Scientist: The target is the N-acetyltransferase GCN5 from Bifidobacterium.

Target sequence: MAGIVFKGHADLPSAQVLRLYEDAGWTNYTNDPGKLMRALDGSLGVISVWDGDTLVGLARVVGDGETILYVQDILLLRDYQRRGLGLRLLTEVFDRYPSVRQKVLIADGTSELRAFYVACGLKPINELDCMAYCRFDV

Starting minibinder sequence: QEVMTKEEKEELEEIFAIIIDEIIEAIVEVDNEDYEPLYEIVKSFQKAKKAGNLAEVLKVLKEAKEFLEELKKEVKEKKEKEKEQ

Modelled complex:
Amino acid sequence: MAGIVFKGHADLPSAQVLRLYEDAGWTNYTNDPGKLMRALDGSLGVISVWDGDTLVGLARVVGDGETILYVQDILLLRDYQRRGLGLRLLTEVFDRYPSVRQKVLIADGTSELRAFYVACGLKPINELDCMAYCRFDV
Amino acid sequence: QEVMTKEEKEELEEIFAIIIDEIIEAIVEVDNEDYEPLYEIVKSFQKAKKAGNLAEVLKVLKEAKEFLEELKKEVKEKKEKEKEQ
Repeated sequence: MAGIVFKGHADLPSAQVLRLYEDAGWTNYTNDPGKLMRALDGSLGVISVWDGDTLVGLARVVGDGETILYVQDILLLRDYQRRGLGLRLLTEVFDRYPSVRQKVLIADGTSELRAFYVACGLKPINELDCMAYCRFDV
Repeated sequence: QEVMTKEEKEELEEIFAIIIDEIIEAIVEVDNEDYEPLYEIVKSFQKAKKAGNLAEVLKVLKEAKEFLEELKKEVKEKKEKEKEQ
């Protein structure tokens, strides 16, 4: 319990949010900080991870709170990775929305992320005899 | 008492999560995409934790550690074979 705290409210300092997304290399988000902060404000929930007064991670989810939960962002500062915090964070997310049946996300197709999301209780969509359809507008 | 306290659940979940991160690292290193054992371990842990069944949580933690040790053996053997080539 090394002083790590998970919080479910959205009172996040923008400078620390930007630093977190910059550390992850998510330049599409950090190139437009206003849009990022508006996206956080418009999300169903943001669960943040703190080491004292330092924001070290967050998970951002969208949905209706009833039928679908989409995990849009899950990130930790690189110095805080490989300490079990990712699993704890996503477990906290799912525990706060236990009645929502459909939980989905899109992630890079690396073996590490596949193993991580399987450990979080998810399955790749192709194992469920269904299809996912998407479009990325430029 | 058989019911787990909030503090016990948090501590055991932290330990489990660290073990899972080590398992993930080992799975990637052996390049084995059979995730079924990992899925079953996590499913068992979540079920035992939800039930507040301390004995079953500790049993699943032991199984996770044993699986990790198996994977560590495979990592070592793979590295030894790569040195021989």

All structures and binding effects here are computational predictions, with no experimental measurement behind them.

Would you expect E14M with I24A to help this binder engage the target?

Colleague: No, the pair is predicted to hinder engagement severely. In the binder's first helix, E14 forms a salt bridge with target R88 and a hydrogen bond to the target's M1 backbone, while I24 rests against target A115 and F116. Methionine removes the charge and alanine most of the hydrophobic bulk. The variant has no reliable modelled placement, and either substitution could be responsible. The starting design remains the current lead.

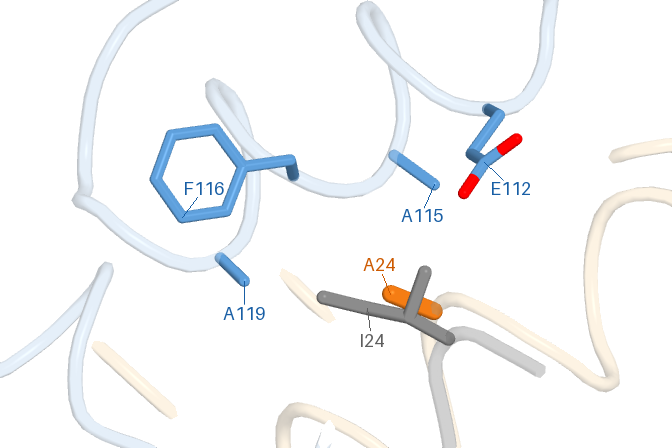
Binder I24A near target E112, A115, F116 and A119, with the old side chain gray, the new one orange and target residues blue. Here and below, any dashes link polar atoms that lie close in one sampled model; the discussion ignores those that don't recur across predictions.

Scientist: How should a variant with E25D and V42I rank against the current lead?

Colleague: Below it in predicted binding. Binder D25 keeps the salt bridge to target R82, but the shorter acid sits near target E112, a like charge. In the binder's second helix, I42 touches target A119 as valine does. Elsewhere, binder F16 loses target L87 and binder L38 loses target A115. Repulsion or extra bulk might explain the decline, and neither substitution is kept.

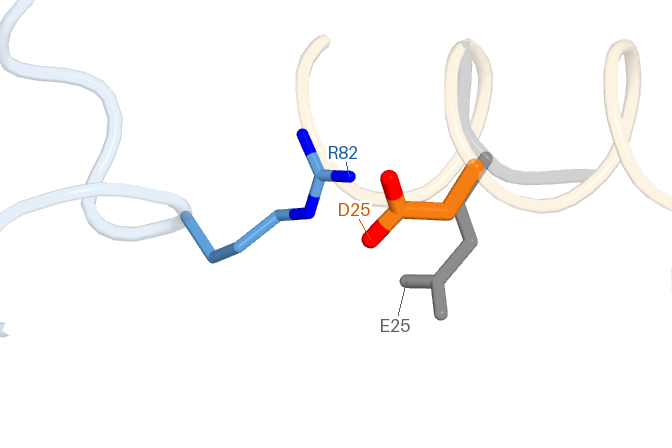
Binder E25D beside target R82.

Scientist: If the binder carried E14D, would its binding get stronger?

Colleague: No, predicted binding stays about the same. Aspartate preserves the salt bridge with target R88 and still touches target M1, though the backbone hydrogen bond goes. Binder E13 also gains contact with that arginine. Either acid seems to serve, and the current lead keeps E14.

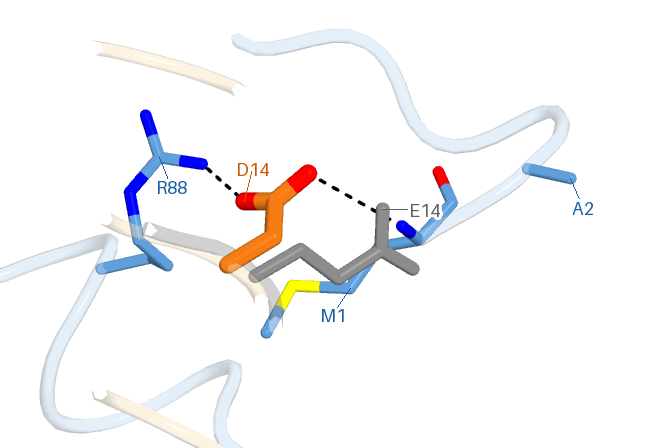
Binder E14D with target M1, A2 and R88.

Scientist: Is binding lost with D21S and E25D together?

Colleague: Yes, it is predicted to decline. Binder D21 lies against target R82 and hydrogen bonds to the backbone of target R83 and G84. A carboxylate suits the backbone NH groups of such a loop, whereas the shorter, neutral serine only grazes it. Binder D25 again keeps its salt bridge but approaches target E112. Both changes could contribute, and both are dropped.

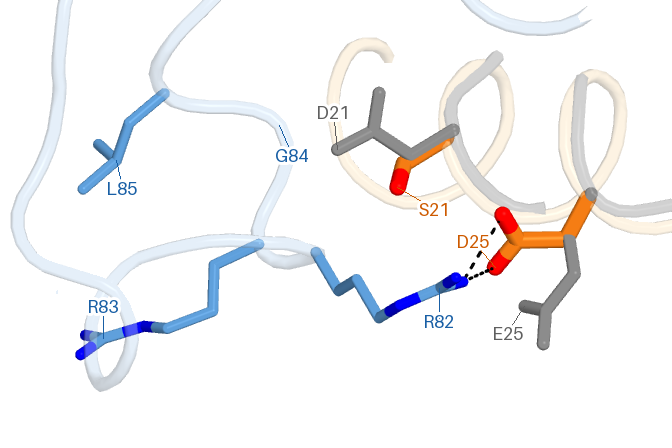
Binder D21S and E25D by target R82, R83, G84 and L85.

Scientist: What does I24V do to the binder's affinity?

Colleague: It lowers the predicted affinity. Valine is just one carbon smaller, yet it retains only target A115 and no longer reaches F116. Binder L38 also shifts from target A115 to V118, and binder Y39 loses target G121. Isoleucine's extra reach probably helps fill this hydrophobic patch, so I24 stays.

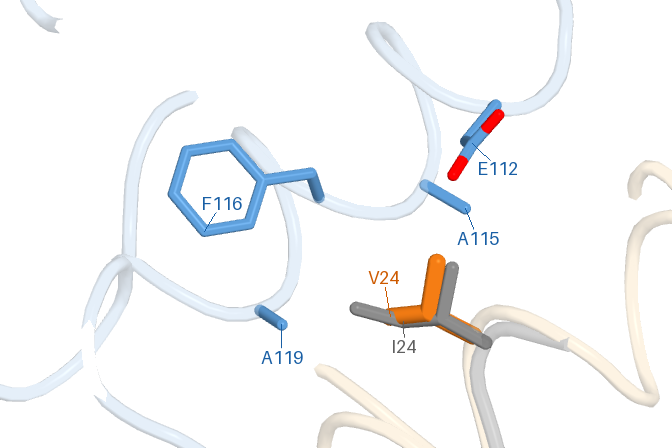
Binder I24V near target E112, A115, F116 and A119.

Scientist: Assess whether A17Y with I18D damages binding.

Colleague: It does; modelled binding suffers. Binder A17 nestles against target G84, L87 and R88. Tyrosine keeps those contacts and adds a hydrogen bond to target T91, while binder position 18 only skims target R83 and G84 with either side chain. However, binder F16 loses target L87, and binder Y39 loses target V118. The large ring may disturb the fit, or aspartate may weaken the helix. The pair is set aside.

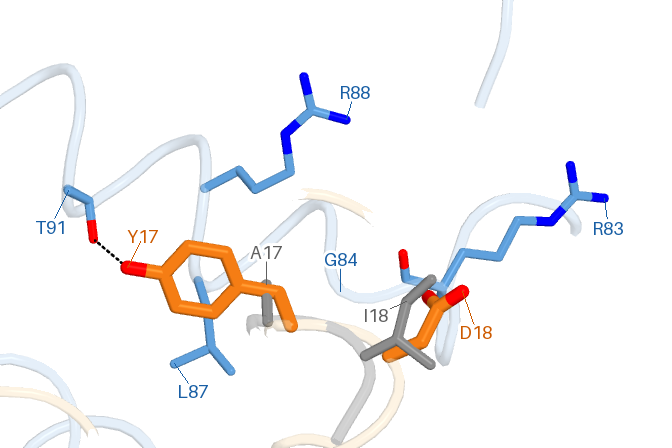
Binder A17Y and I18D with target R83, G84, L87, R88 and T91.

Scientist: Would you expect E33Q with V42L to help engagement?

Colleague: No, the prediction is a large loss. Binder E33, in the loop between the helices, forms a salt bridge with target R114 that neutral glutamine cannot make. Leucine puts more bulk where binder V42 meets target A119. The complex cannot be modelled with confidence, so lost charge and crowding both remain possible causes. The current lead stands.

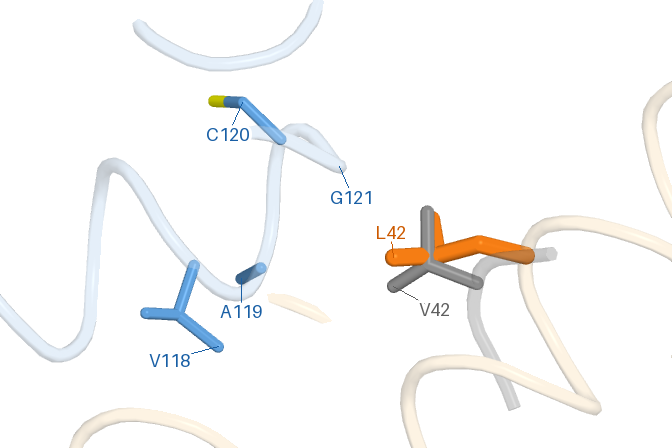
Binder V42L facing target V118, A119, C120 and G121.

Scientist: Where should K6P rank against the current lead?

Colleague: Level with it in predicted binding. Neither residue makes a lasting target contact, though binder E10 gains a salt bridge to target R88. Proline often disrupts helices, but position 6 is near the beginning of the binder's first helix, where it is more easily tolerated. It is not carried forward.

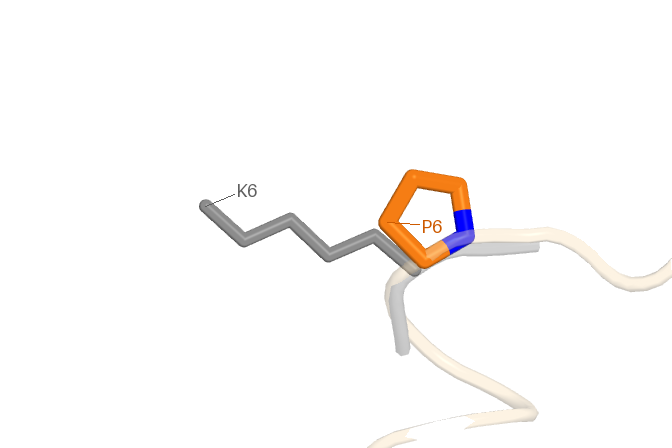
Binder K6P, with no target residue close enough to be drawn.

Scientist: Would F16P make binding stronger?

Colleague: No, binding is expected to weaken sharply. Binder F16 leans on target L87, a good hydrophobic match. Proline removes the ring and also a backbone hydrogen bond donor well inside the helix. No trustworthy bound arrangement emerges, plausibly because both the contact and the helix suffer. F16 is retained.

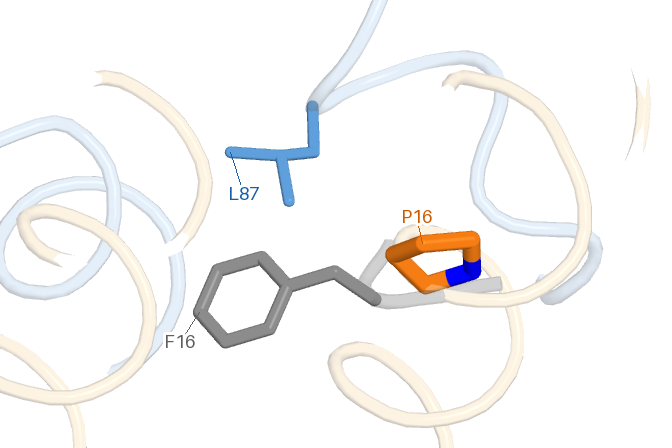
Binder F16P next to target L87.

Scientist: Is binding lost with E13L and I18L?

Colleague: No, the prediction is a gain. Binder E13 hardly reaches target T91, whereas L13 sits against both T91 and R88. Binder L18 settles against target R83, which isoleucine only brushes. Arginine has a nonpolar stem beneath its charged tip, which may be why leucine suits both places. Binder I24 also gains target E112, and binder L38 gains target V118. The credit cannot be divided, and the double variant becomes the current lead.

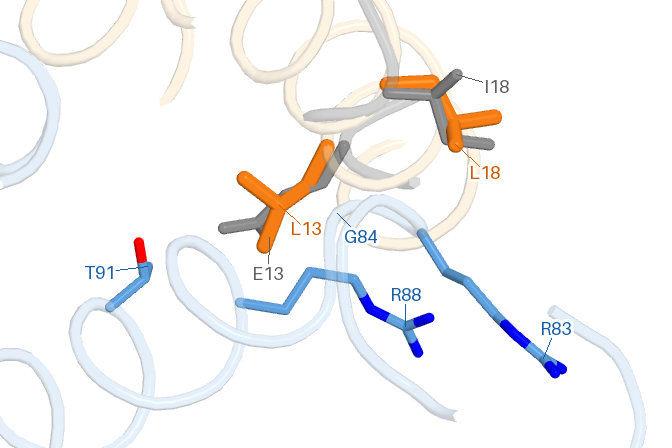
Binder E13L and I18L with target R83, G84, R88 and T91.

Scientist: What do N32D and K49R do to affinity?

Colleague: Together they raise the predicted affinity. Binder loop position 32 has no persistent target contact before or after. In the second helix, binder R49 keeps lysine's salt bridge to target D95. The new interactions lie elsewhere: binder E36 pairs with target K123, and binder Q46 hydrogen bonds to target T91. Meanwhile, binder E14 loses its bond to target M1, and binder I24 loses target E112. The second helix may sit better, though the contacts don't show which substitution is responsible. Both join the current lead.

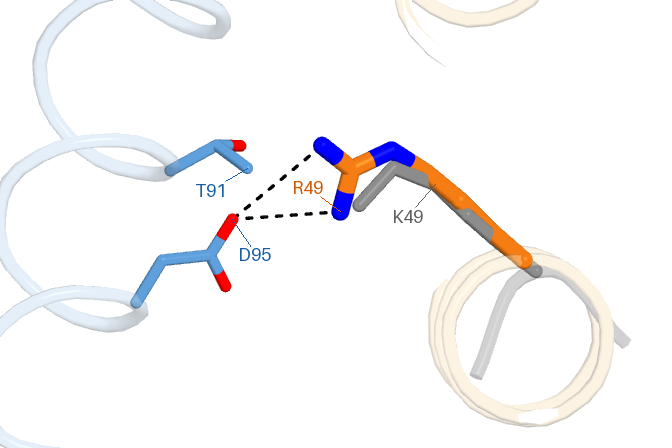
Binder K49R near target T91 and D95.

Scientist: Assess whether I24P damages binding.

Colleague: It does, and heavily, according to the prediction. Proline still touches target A115 and F116, and binder D21 even adds a hydrogen bond to the target's R82 backbone, although binder E33 loses its salt bridge to target R114. Those contacts hardly explain so large a drop. Strain from a proline within the helix is the likelier cause, and I24 stays.

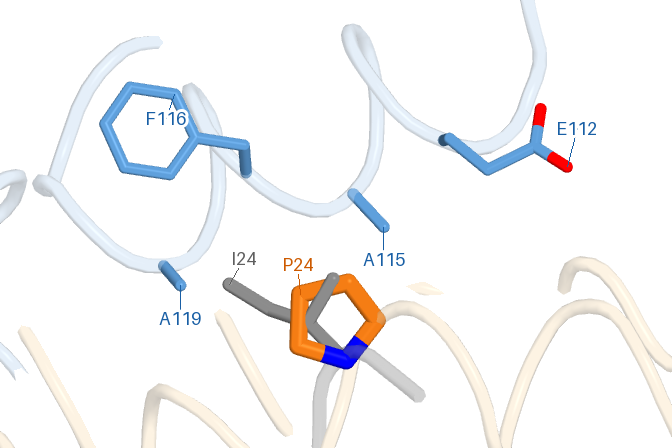
Binder I24P by target E112, A115, F116 and A119.

Scientist: Would you expect I24S with Y35W to help engagement?

Colleague: No, they are predicted to hinder it. Small, polar serine keeps target A115 but loses F116, much as valine does. On the binder's second helix, W35 covers the same target residues as tyrosine: R114, A115 and V118. Binder V28 also loses target E112, and the bridge from binder E33 to target R114 disappears. I suspect the serine, but tryptophan's effect is not isolated. Neither is adopted.

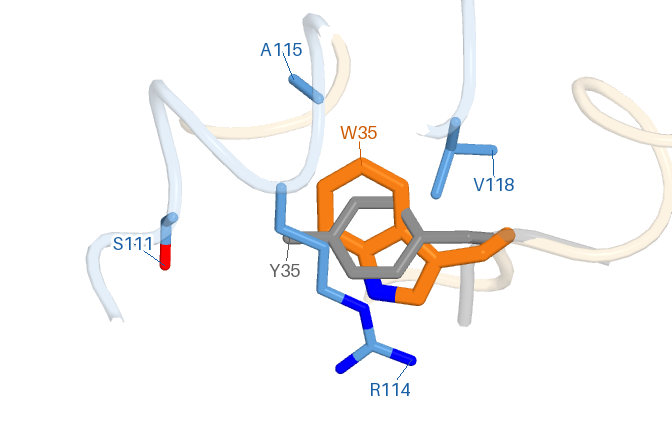
Binder Y35W against target S111, R114, A115 and V118.

Scientist: How should V42G rank against the current lead?

Colleague: Above it in predicted binding. Binder V42 presses against target A119, which glycine scarcely contacts. Binder I20 now reaches that alanine, and binder I24 regains target E112. Removing the side chain may let the binder settle closer, despite glycine's usual cost to a helix. That fits the poorer results with isoleucine and leucine here, although each comes with a second substitution. The gain also arrives without the bridge from binder E33 to target R114, so that pairing looks dispensable. G42 enters the current lead.

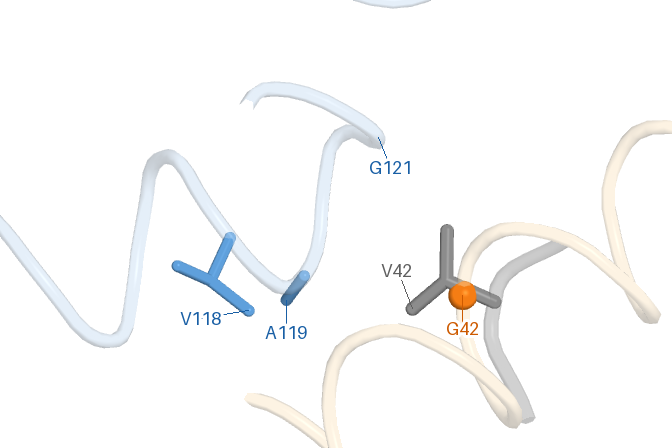
Binder V42G opposite target V118, A119 and G121.

Scientist: If the binder carried E7K and E11D, would binding get stronger?

Colleague: No, computed binding is about the same. Both lie early in the binder's first helix and have no stable target contact before or after, which probably explains why even a charge reversal matters little. Binder I27 picks up target A115 and binder V28 picks up target S111, without evident benefit. The current lead is unchanged.

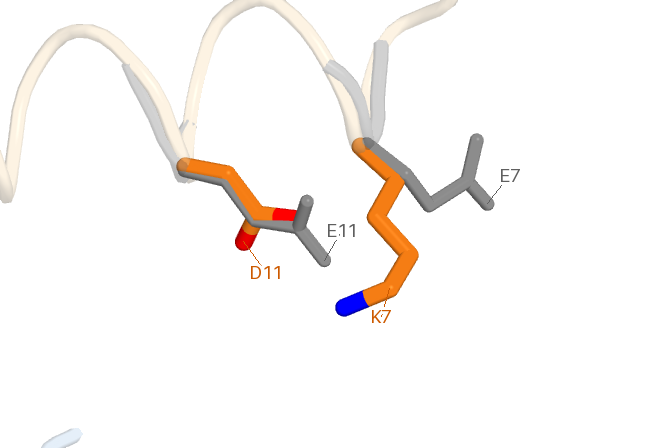
Binder E7K and E11D, with no target residue near enough to be drawn.

Scientist: Is binding lost with L38R and G42M?

Colleague: Yes, a steep decline is predicted. Binder L38 covers target A115, V118 and A119, a nonpolar patch poorly suited to a charge, and arginine makes no sustained target contact. Binder M42 touches target A119, refilling the space that glycine leaves. Binder Y35 loses target R114 and V118, and a new salt bridge from binder E36 to target R114 apparently cannot compensate. Either substitution could do the harm, and neither is kept.

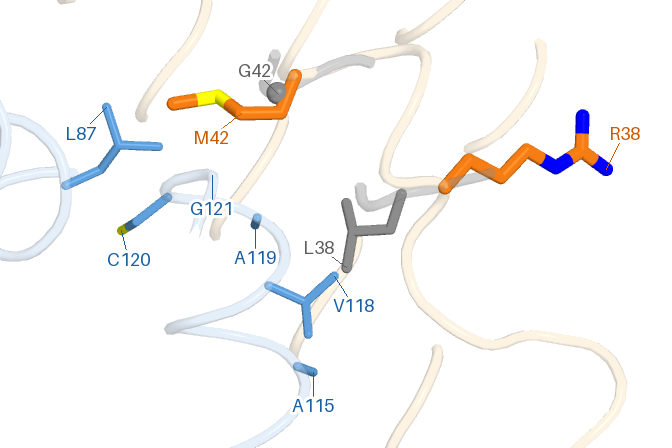
Binder G42M and L38R with target L87, A115, V118, A119, C120 and G121.

Scientist: What does L38Y do to affinity?

Colleague: It greatly lowers the predicted affinity. Of leucine's partners on the target, tyrosine keeps V118 but loses A115 and A119. Binder Y35 also leaves target A115, moving toward target P124 and hydrogen bonding to target E127. The larger ring probably fits poorly and displaces its neighbor, so L38 stays.

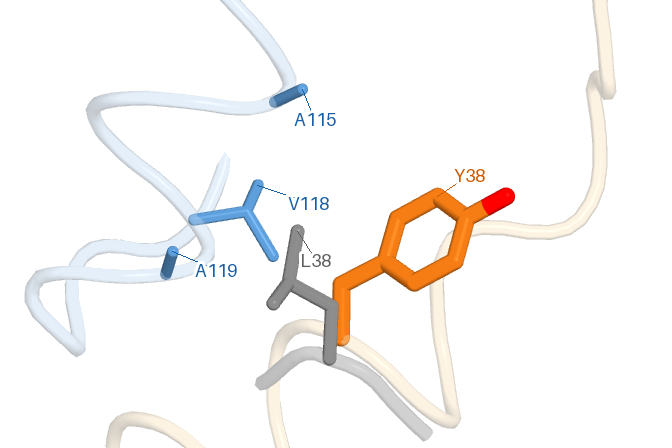
Binder L38Y facing target A115, V118 and A119.

Scientist: Which design comes out best overall?

Colleague: The one carrying E13L, I18L, N32D, V42G and K49R. It is predicted to bind far better than the starting design, with a confidently modelled interface.

Its sequence is: QEVMTKEEKEELLEIFALIIDEIIEAIVEVDDEDYEPLYEIGKSFQKARKAGNLAEVLKVLKEAKEFLEELKKEVKEKKEKEKEQ

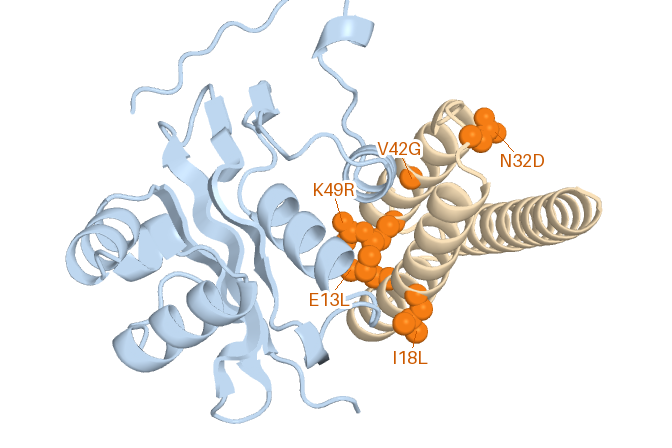
The whole final complex, with the target pale blue, the binder pale orange and side chains that differ from the start as orange spheres.

Scientist: What does this target want from a binder?

Colleague: The predictions favor closely fitted hydrophobic side chains against the target's A115, F116, V118 and A119: isoleucine at binder position 24 and leucine at 38, with glycine leaving room at 42. Binder Y35 and Y39 flank this patch. Binder F16, A17 and I20 cover target L87, and leucines at binder 13 and 18, favored as a pair, lie against target R88 and R83.

Around these, the models favor complementary polar groups. Binder D21 holds the target's R83 and G84 backbone, binder E25 meets target R82, and either acid at binder 14 meets target R88. On the second helix, binder E36, Q46 and R49 pair with target K123, T91 and D95, respectively.

The predictions argue against proline at binder 16 or 24, a smaller side chain at 24, tyrosine at 38 and bulk at 42. Arginine at 38, tyrosine at 17, serine at 21 and aspartate at 25 also look unfavorable, though each appears only alongside another substitution.